User: The target is a DUF427 domain-containing protein from Comamonadaceae: MKATWNGATIAESDDIAVVEGNHYFPMSSLNRDVVSFSNHKTTCAWKGQASYLSLLVNGEMNTDAAWYYAEPKSGAEEVADRVAFWKGVKIEP

The starting design is a 92-residue minibinder: SEVDRLAREARRLMREAERVARATGGGGREAYRALFRRLRRVIARADALREPVPEAGDPRLEERYEALNQAASRVFDFLVERSPELLALMRR

Folding the sequences together gives this model.
Amino acid sequence: MKATWNGATIAESDDIAVVEGNHYFPMSSLNRDVVSFSNHKTTCAWKGQASYLSLLVNGEMNTDAAWYYAEPKSGAEEVADRVAFWKGVKIEP
Amino acid sequence: SEVDRLAREARRLMREAERVARATGGGGREAYRALFRRLRRVIARADALREPVPEAGDPRLEERYEALNQAASRVFDFLVERSPELLALMRR
């Protein structure tokens, strides 16, 4: 599977976890050339605190378009060390 | 609003869970299970409200939505700490 945005590959892997309809890629598969730090955080009641990354591709920013759980709660281990995408990031076989 | 209604339910669940804990001293498995089912409904409805996250949306709504999720998170932690077997119900 491949995650793409604005003409760039954001992540590519065959090792995908699908949780609540979101495709979670290994963090190691992330194209680090197109990510930038974000200090945004949100709460999932059962997965824990989500942290975010922004995408910067071809001079365009997609703020907080990726999220991950640095310390998932018990019962949410399958999202550990993984990243998911929203805000127009396409998921393709 | 639906966000406010769900937040009130999450806070109510917390009070009920605390009452069960005080009343049973570590028992109350069926009461905790019933509360957990109600919590799962709150979580599912809250998740349905999240999509899409509007970039031009009301910042106060996002703040209230986060408060809802934090309240639900506290209930989740309280119940699972006292009844770890409830985690198996998340997979159903």

How does it sit on the target?

Advisor: All structures and binding effects here are inferred by computation, not observed. Along binder helix 3, E66, N69 and Q70 gather around target T43, S73 touches target A45, F76 lies against target W46 and K73, and D77 forms a salt bridge with that lysine. From helix 2, I43 meets target A45, V53 meets target W86, and D47 sits near the like-charged target E20. From helix 4, L87 rests on target S74 and M90 on target W46, while R91 reaches target G75 and E78.

User: Indicate whether the binder mutations I43M/E55D/F76D raise, lower or preserve predicted binding.

Advisor: They lower it sharply, leaving no reliable pose. Binder I43 touches target A45 beforehand, while E55 only grazes target K87. F76D puts a charge where a ring covered target W46, a plausible cause, though the mutations are not separated.

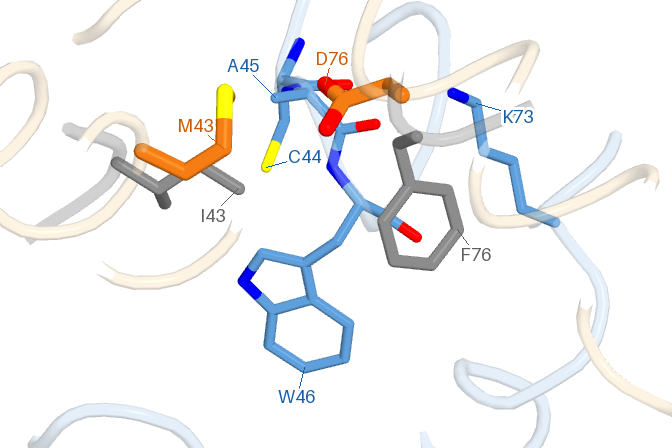
F76D and I43M, overlaid on the earlier pose near target A45, W46 and K73, with old side chains gray, new ones orange and target residues blue. Dashes in these pictures mark polar contacts in a single prediction; the discussion ignores those that don't recur across predictions.

User: If I drop I43T/R50K/E66Y from the panel, would I miss a better binder?

Advisor: No, predicted binding declines steeply, with no convincing placement. Binder R50 has no stable contact at this stage, but E66 hydrogen-bonds to target T43 and its backbone. A bulky tyrosine may disrupt that, and threonine offers target A45 less nonpolar surface than isoleucine.

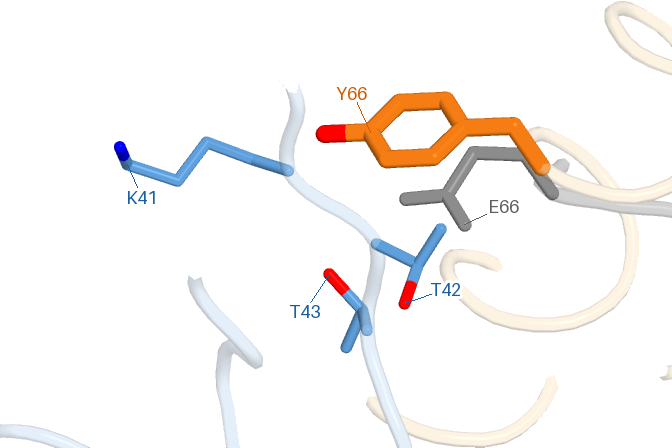
E66Y beside target K41, T42 and T43.

User: Does S73V/F76Q sacrifice binding strength?

Advisor: Yes, a great deal is predicted to go, and the pose becomes uncertain. Valine lacks the hydroxyl that binder S73 offers target K73, and glutamine lacks the ring that lay on target W46. Either change could contribute.

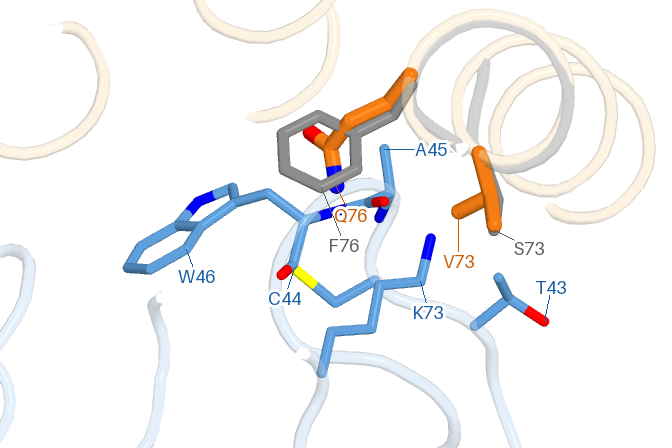
S73V and F76Q, overlaid on the earlier pose near target A45, W46 and K73.

User: Will E66Q/M90E let the binder engage the target more strongly?

Advisor: No, it is expected to engage far less strongly, without a dependable pose. E66Q removes the charge beside target T43, while M90E brings one against target W46, whose ring probably prefers the nonpolar methionine.

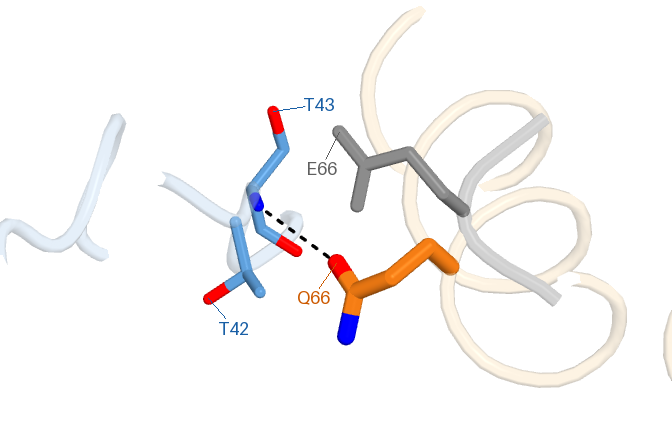
E66Q beside target T42 and T43.

User: Does E66H/R91H raise, lower or preserve binding?

Advisor: It greatly lowers predicted binding, and no clear pose emerges. Binder E66 hydrogen-bonds to target T43, and R91 bonds to the backbone of target G75 and pairs with target E78. Histidine, mostly neutral and shorter than arginine, may fill neither role.

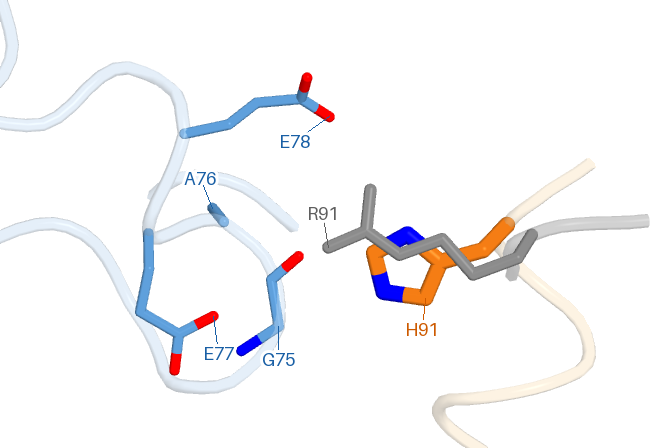
R91H, overlaid on the earlier pose near target G75 through E78.

User: Would skipping I43V/S73D/R91L mean missing a better binder?

Advisor: No, computed binding falls heavily and the placement is unresolved. Valine shortens the side chain facing target A45, aspartate adds a charge beside that same alanine, and leucine cannot form a salt bridge with target E78. All three may matter.

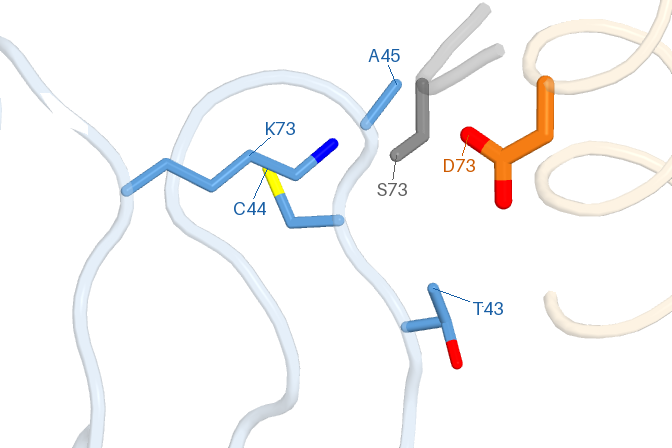
S73D among target T43, C44, A45 and K73.

User: Does S73A/L87P/R92Q give up binding strength?

Advisor: No, predicted strength improves, and this becomes the running best. Binder A73 still touches target A45, without serine's hydrogen bonds to target K73. P87 keeps the contact with target S74, and position 92 stays uninvolved. Elsewhere, binder R50 gains contact with target W67 and E51 with target W86, while N69 loses its bond to the backbone of target T43. The added helix 2 packing may explain the gain, but no single mutation can be credited.

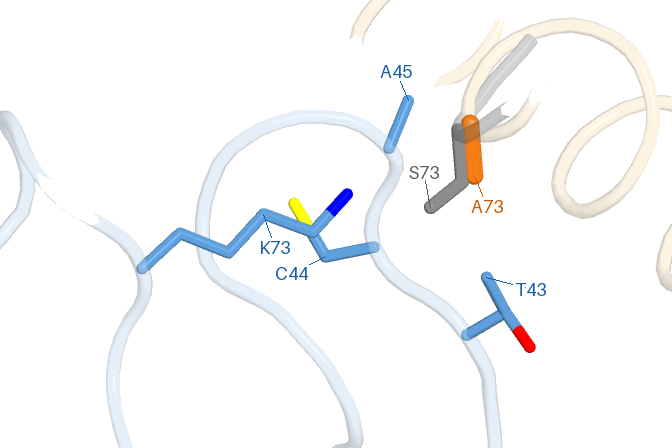
S73A among target T43, C44, A45 and K73.

User: Will adding E9R/R50Q make the binder hold more strongly?

Advisor: No, less strongly in the prediction. Binder position 9 has no stable target contact either way. Q50 loses arginine's contact with target W67, and binder E51 and P54 come off target W86, suggesting that the long arginine helps seat helix 2.

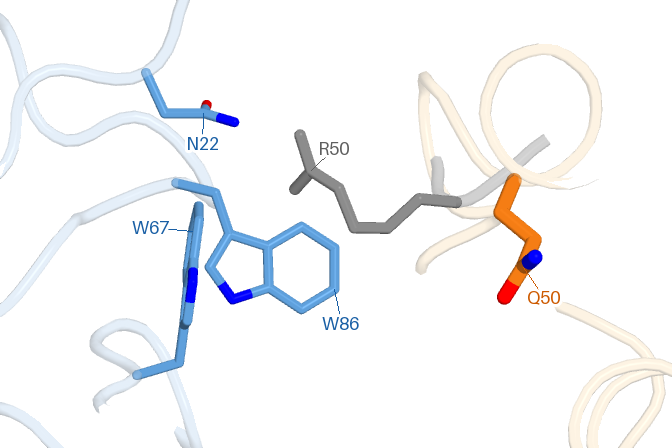
R50Q near target N22, W67 and W86.

User: Indicate whether I43A/E51D raises, lowers or preserves binding.

Advisor: It lowers modelled binding substantially. In the running best, binder I43 lies against target A45 and W46, whereas alanine only brushes the tryptophan. D51 still contacts target W86, so lost nonpolar bulk at position 43 is the likelier cause, though binder R91 also loses its bond to target G75.

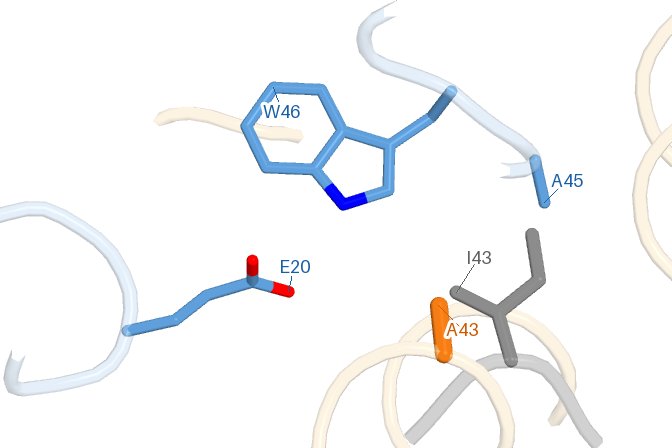
I43A near target E20, A45 and W46.

User: Suppose I leave out D77Q/R91S. Am I missing a better binder?

Advisor: No, predicted binding is far weaker, with no trustworthy pose. Glutamine lacks the charge that pairs with target K73, and serine is probably too short to reach the backbone of target G75 as arginine does.

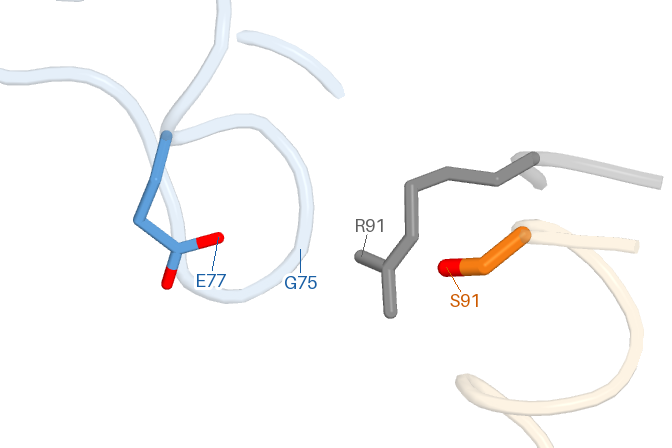
R91S near target G75 and E77.

User: Does R37L/P52R/S83V sacrifice binding strength?

Advisor: No, computed strength improves, and all three mutations join the running best. Binder positions 37 and 52 are in helix 2 and position 83 is in a loop. None touches the target consistently before or after, so the contacts do not explain the gain.

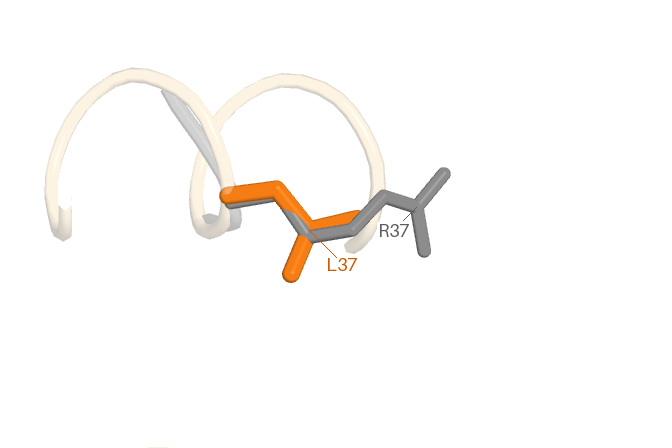
R37L, with no target residue close enough to draw.

User: Will L13I/P54A let the binder engage more strongly?

Advisor: Yes, more strongly by prediction, and both mutations carry forward. Binder position 13, in helix 1, stays off the interface. A54 meets target W86 as proline did, and R50 now reaches that tryptophan too, while P87 eases away from target S74. Alanine suits a helix better than proline and may help helix 2 settle, though this trial does not isolate it.

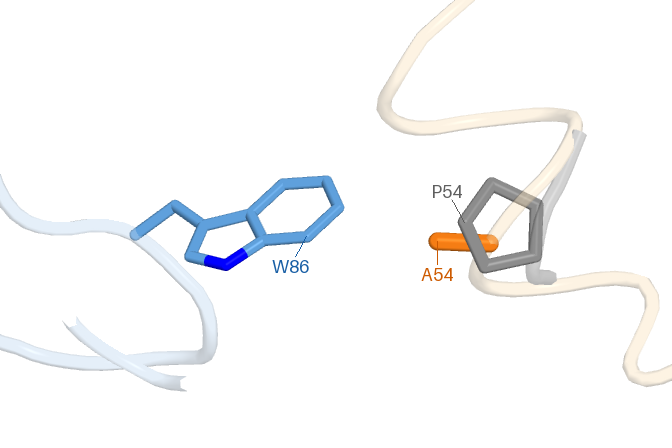
P54A beside target W86.

User: Is binding raised, lowered or preserved by I43Y/R50F/A72D?

Advisor: Predicted binding is lowered. Binder Y43 gains hydrogen bonds to target E20 and W46 but leaves target A45. F50 keeps contact with target W86, yet loses arginine's packing against target W67 and its hydrogen bond to target Y52. Binder E51 also comes off target W86, while position 72 only skims target A45 either way. The losses apparently outweigh the new bonds.

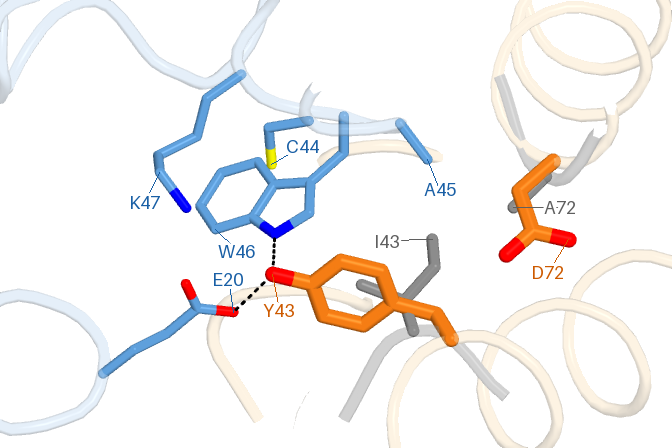
I43Y and A72D near target E20, C44, A45 and W46.

User: Would dropping E51D/M90K cost me a better binder?

Advisor: No, binding is expected to decline. The shorter binder D51 hardly reaches target W86, and K90 gives up methionine's contact with target W46. Thinner cover on both tryptophans is the likely reason.

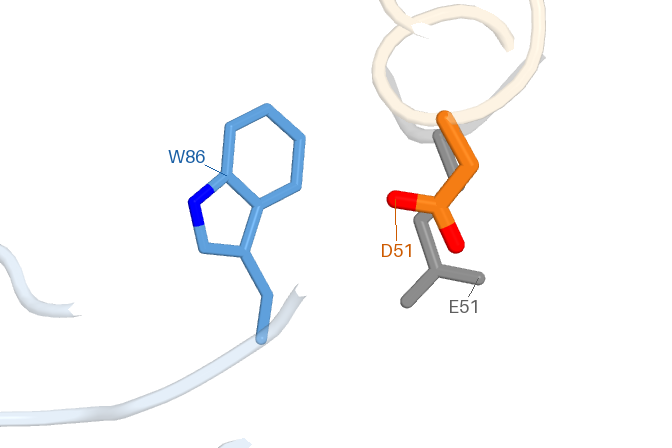
E51D beside target W86.

User: Is binding strength sacrificed with N69H/P87S?

Advisor: Yes, predicted strength drops. Binder H69 touches target T43 as asparagine did, and S87 loses only proline's faint contact with target S74 and G75. These small differences do not clearly account for the result.

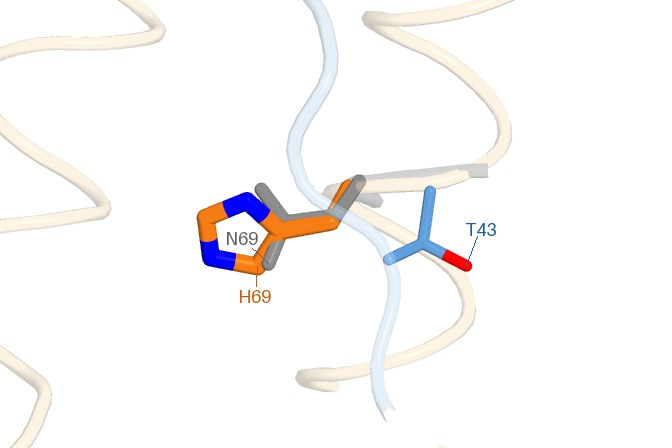
N69H beside target T43.

User: Will A73M/D77W/P87N give stronger engagement?

Advisor: No, modelled engagement is much weaker, and the binder has no settled position. Methionine may crowd the spot where binder A73 meets target A45, and tryptophan cannot keep the salt bridge to target K73. Binder P87 has little contact to lose.

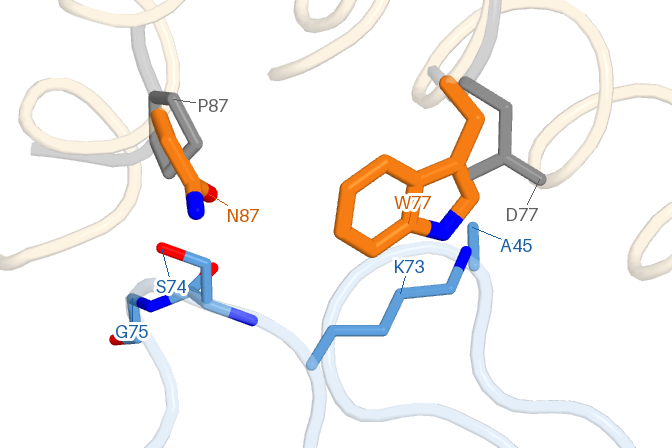
D77W and P87N, overlaid on the earlier pose near target A45, K73, S74 and G75.

User: Indicate whether D77L/R91M raises, lowers or preserves binding.

Advisor: It lowers predicted binding severely. The salt bridges to target K73 and E78 disappear, and the binder adopts a different pose, with L77 against target M27, L30, R32 and V35, and M91 against target Q49, A70 and E71. This suggests that the charge pairs help select the original site.

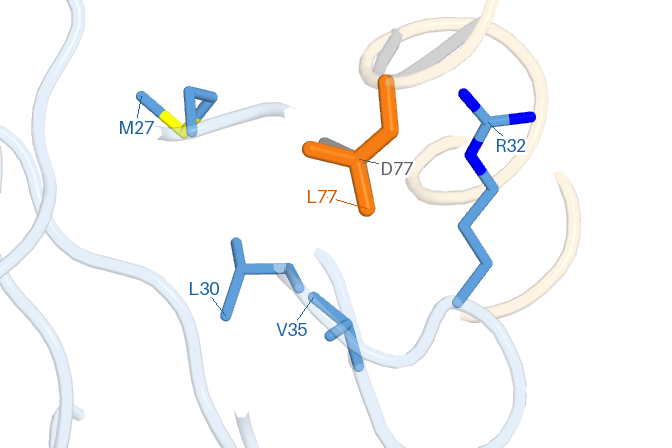
D77L near target M27, L30, R32 and V35, with the earlier binder overlaid on the variant's pose.

User: If I set aside N69Q/P87I/Q92R, do I miss a better binder?

Advisor: No, computed binding declines. Binder Q69 keeps touching target T43 and adds a hydrogen bond to the backbone of target A45, I87 sits more fully against target S74 and G75, and position 92 stays free. Binder E66 loses contact with target T42, which may offset those gains, but the contacts give no firm explanation.

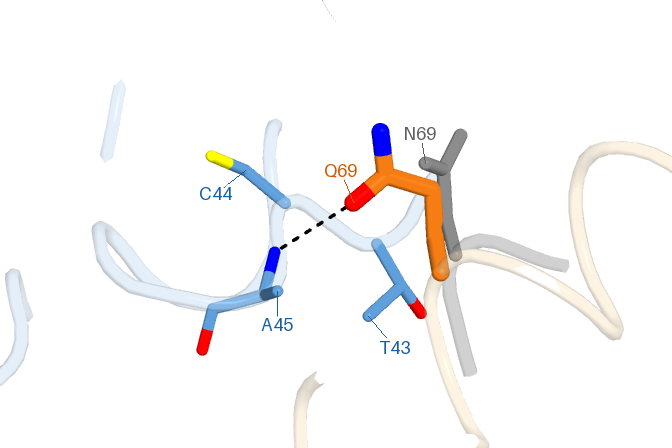
N69Q near target T43, C44 and A45.

User: Does I43L/D47E/A73R sacrifice binding strength?

Advisor: Yes, the predicted loss is large, and no credible pose remains. Leucine reshapes the side chain facing target A45 and W46, glutamate keeps a negative charge where aspartate neighbours target E20, and arginine is probably too big to replace alanine against target A45.

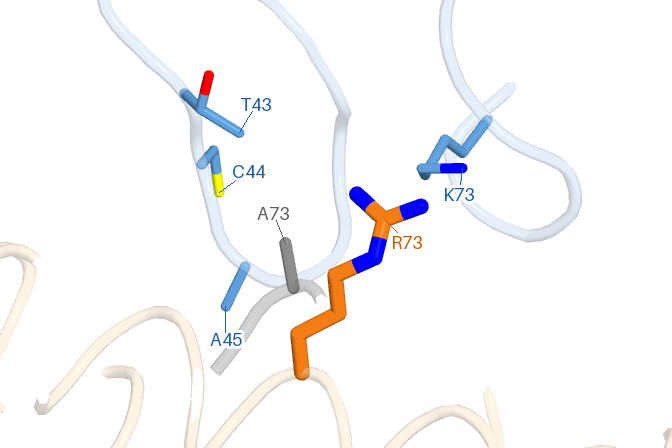
A73R among target T43, C44, A45 and K73.

User: Which design is best overall?

Advisor: The one carrying L13I/R37L/P52R/P54A/S73A/S83V/L87P/R92Q. It is predicted to bind far better than the start, with a confidently modelled interface.

Its sequence is: SEVDRLAREARRIMREAERVARATGGGGREAYRALFLRLRRVIARADALRERVAEAGDPRLEERYEALNQAAARVFDFLVERVPELPALMRQ

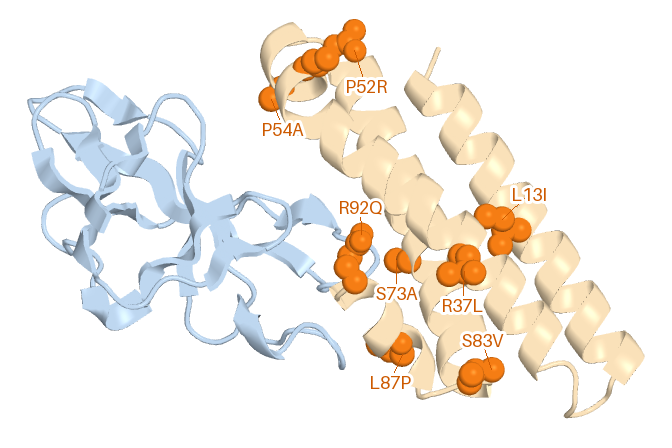
The whole final complex, with the target pale blue, the binder pale orange and side chains that differ from the start as orange spheres.

User: What does this target want from a binder?

Advisor: The predictions favor cover for the target's tryptophans, supported by polar anchors, although mutations always come in groups here, so each preference is an inference. Target W46 suits nonpolar binder side chains such as I43, F76 and M90. Target W86 is covered by binder R50, E51 and A54, with the long arginine also reaching target W67 and Y52.

For anchors, they favor binder E66 hydrogen-bonding to target T43, with N69 and Q70 alongside, an acidic D77 facing target K73, and a basic R91 facing target E78. Binder position 73, against target A45, does best small, as alanine or serine; variants with valine, aspartate, methionine or arginine there all fare far worse.

They argue against putting charges at binder positions 76 and 90, shrinking I43, replacing R50 or removing the salt bridges. Extra hydrogen bonds do not reliably improve predicted binding when existing packing is lost along the way.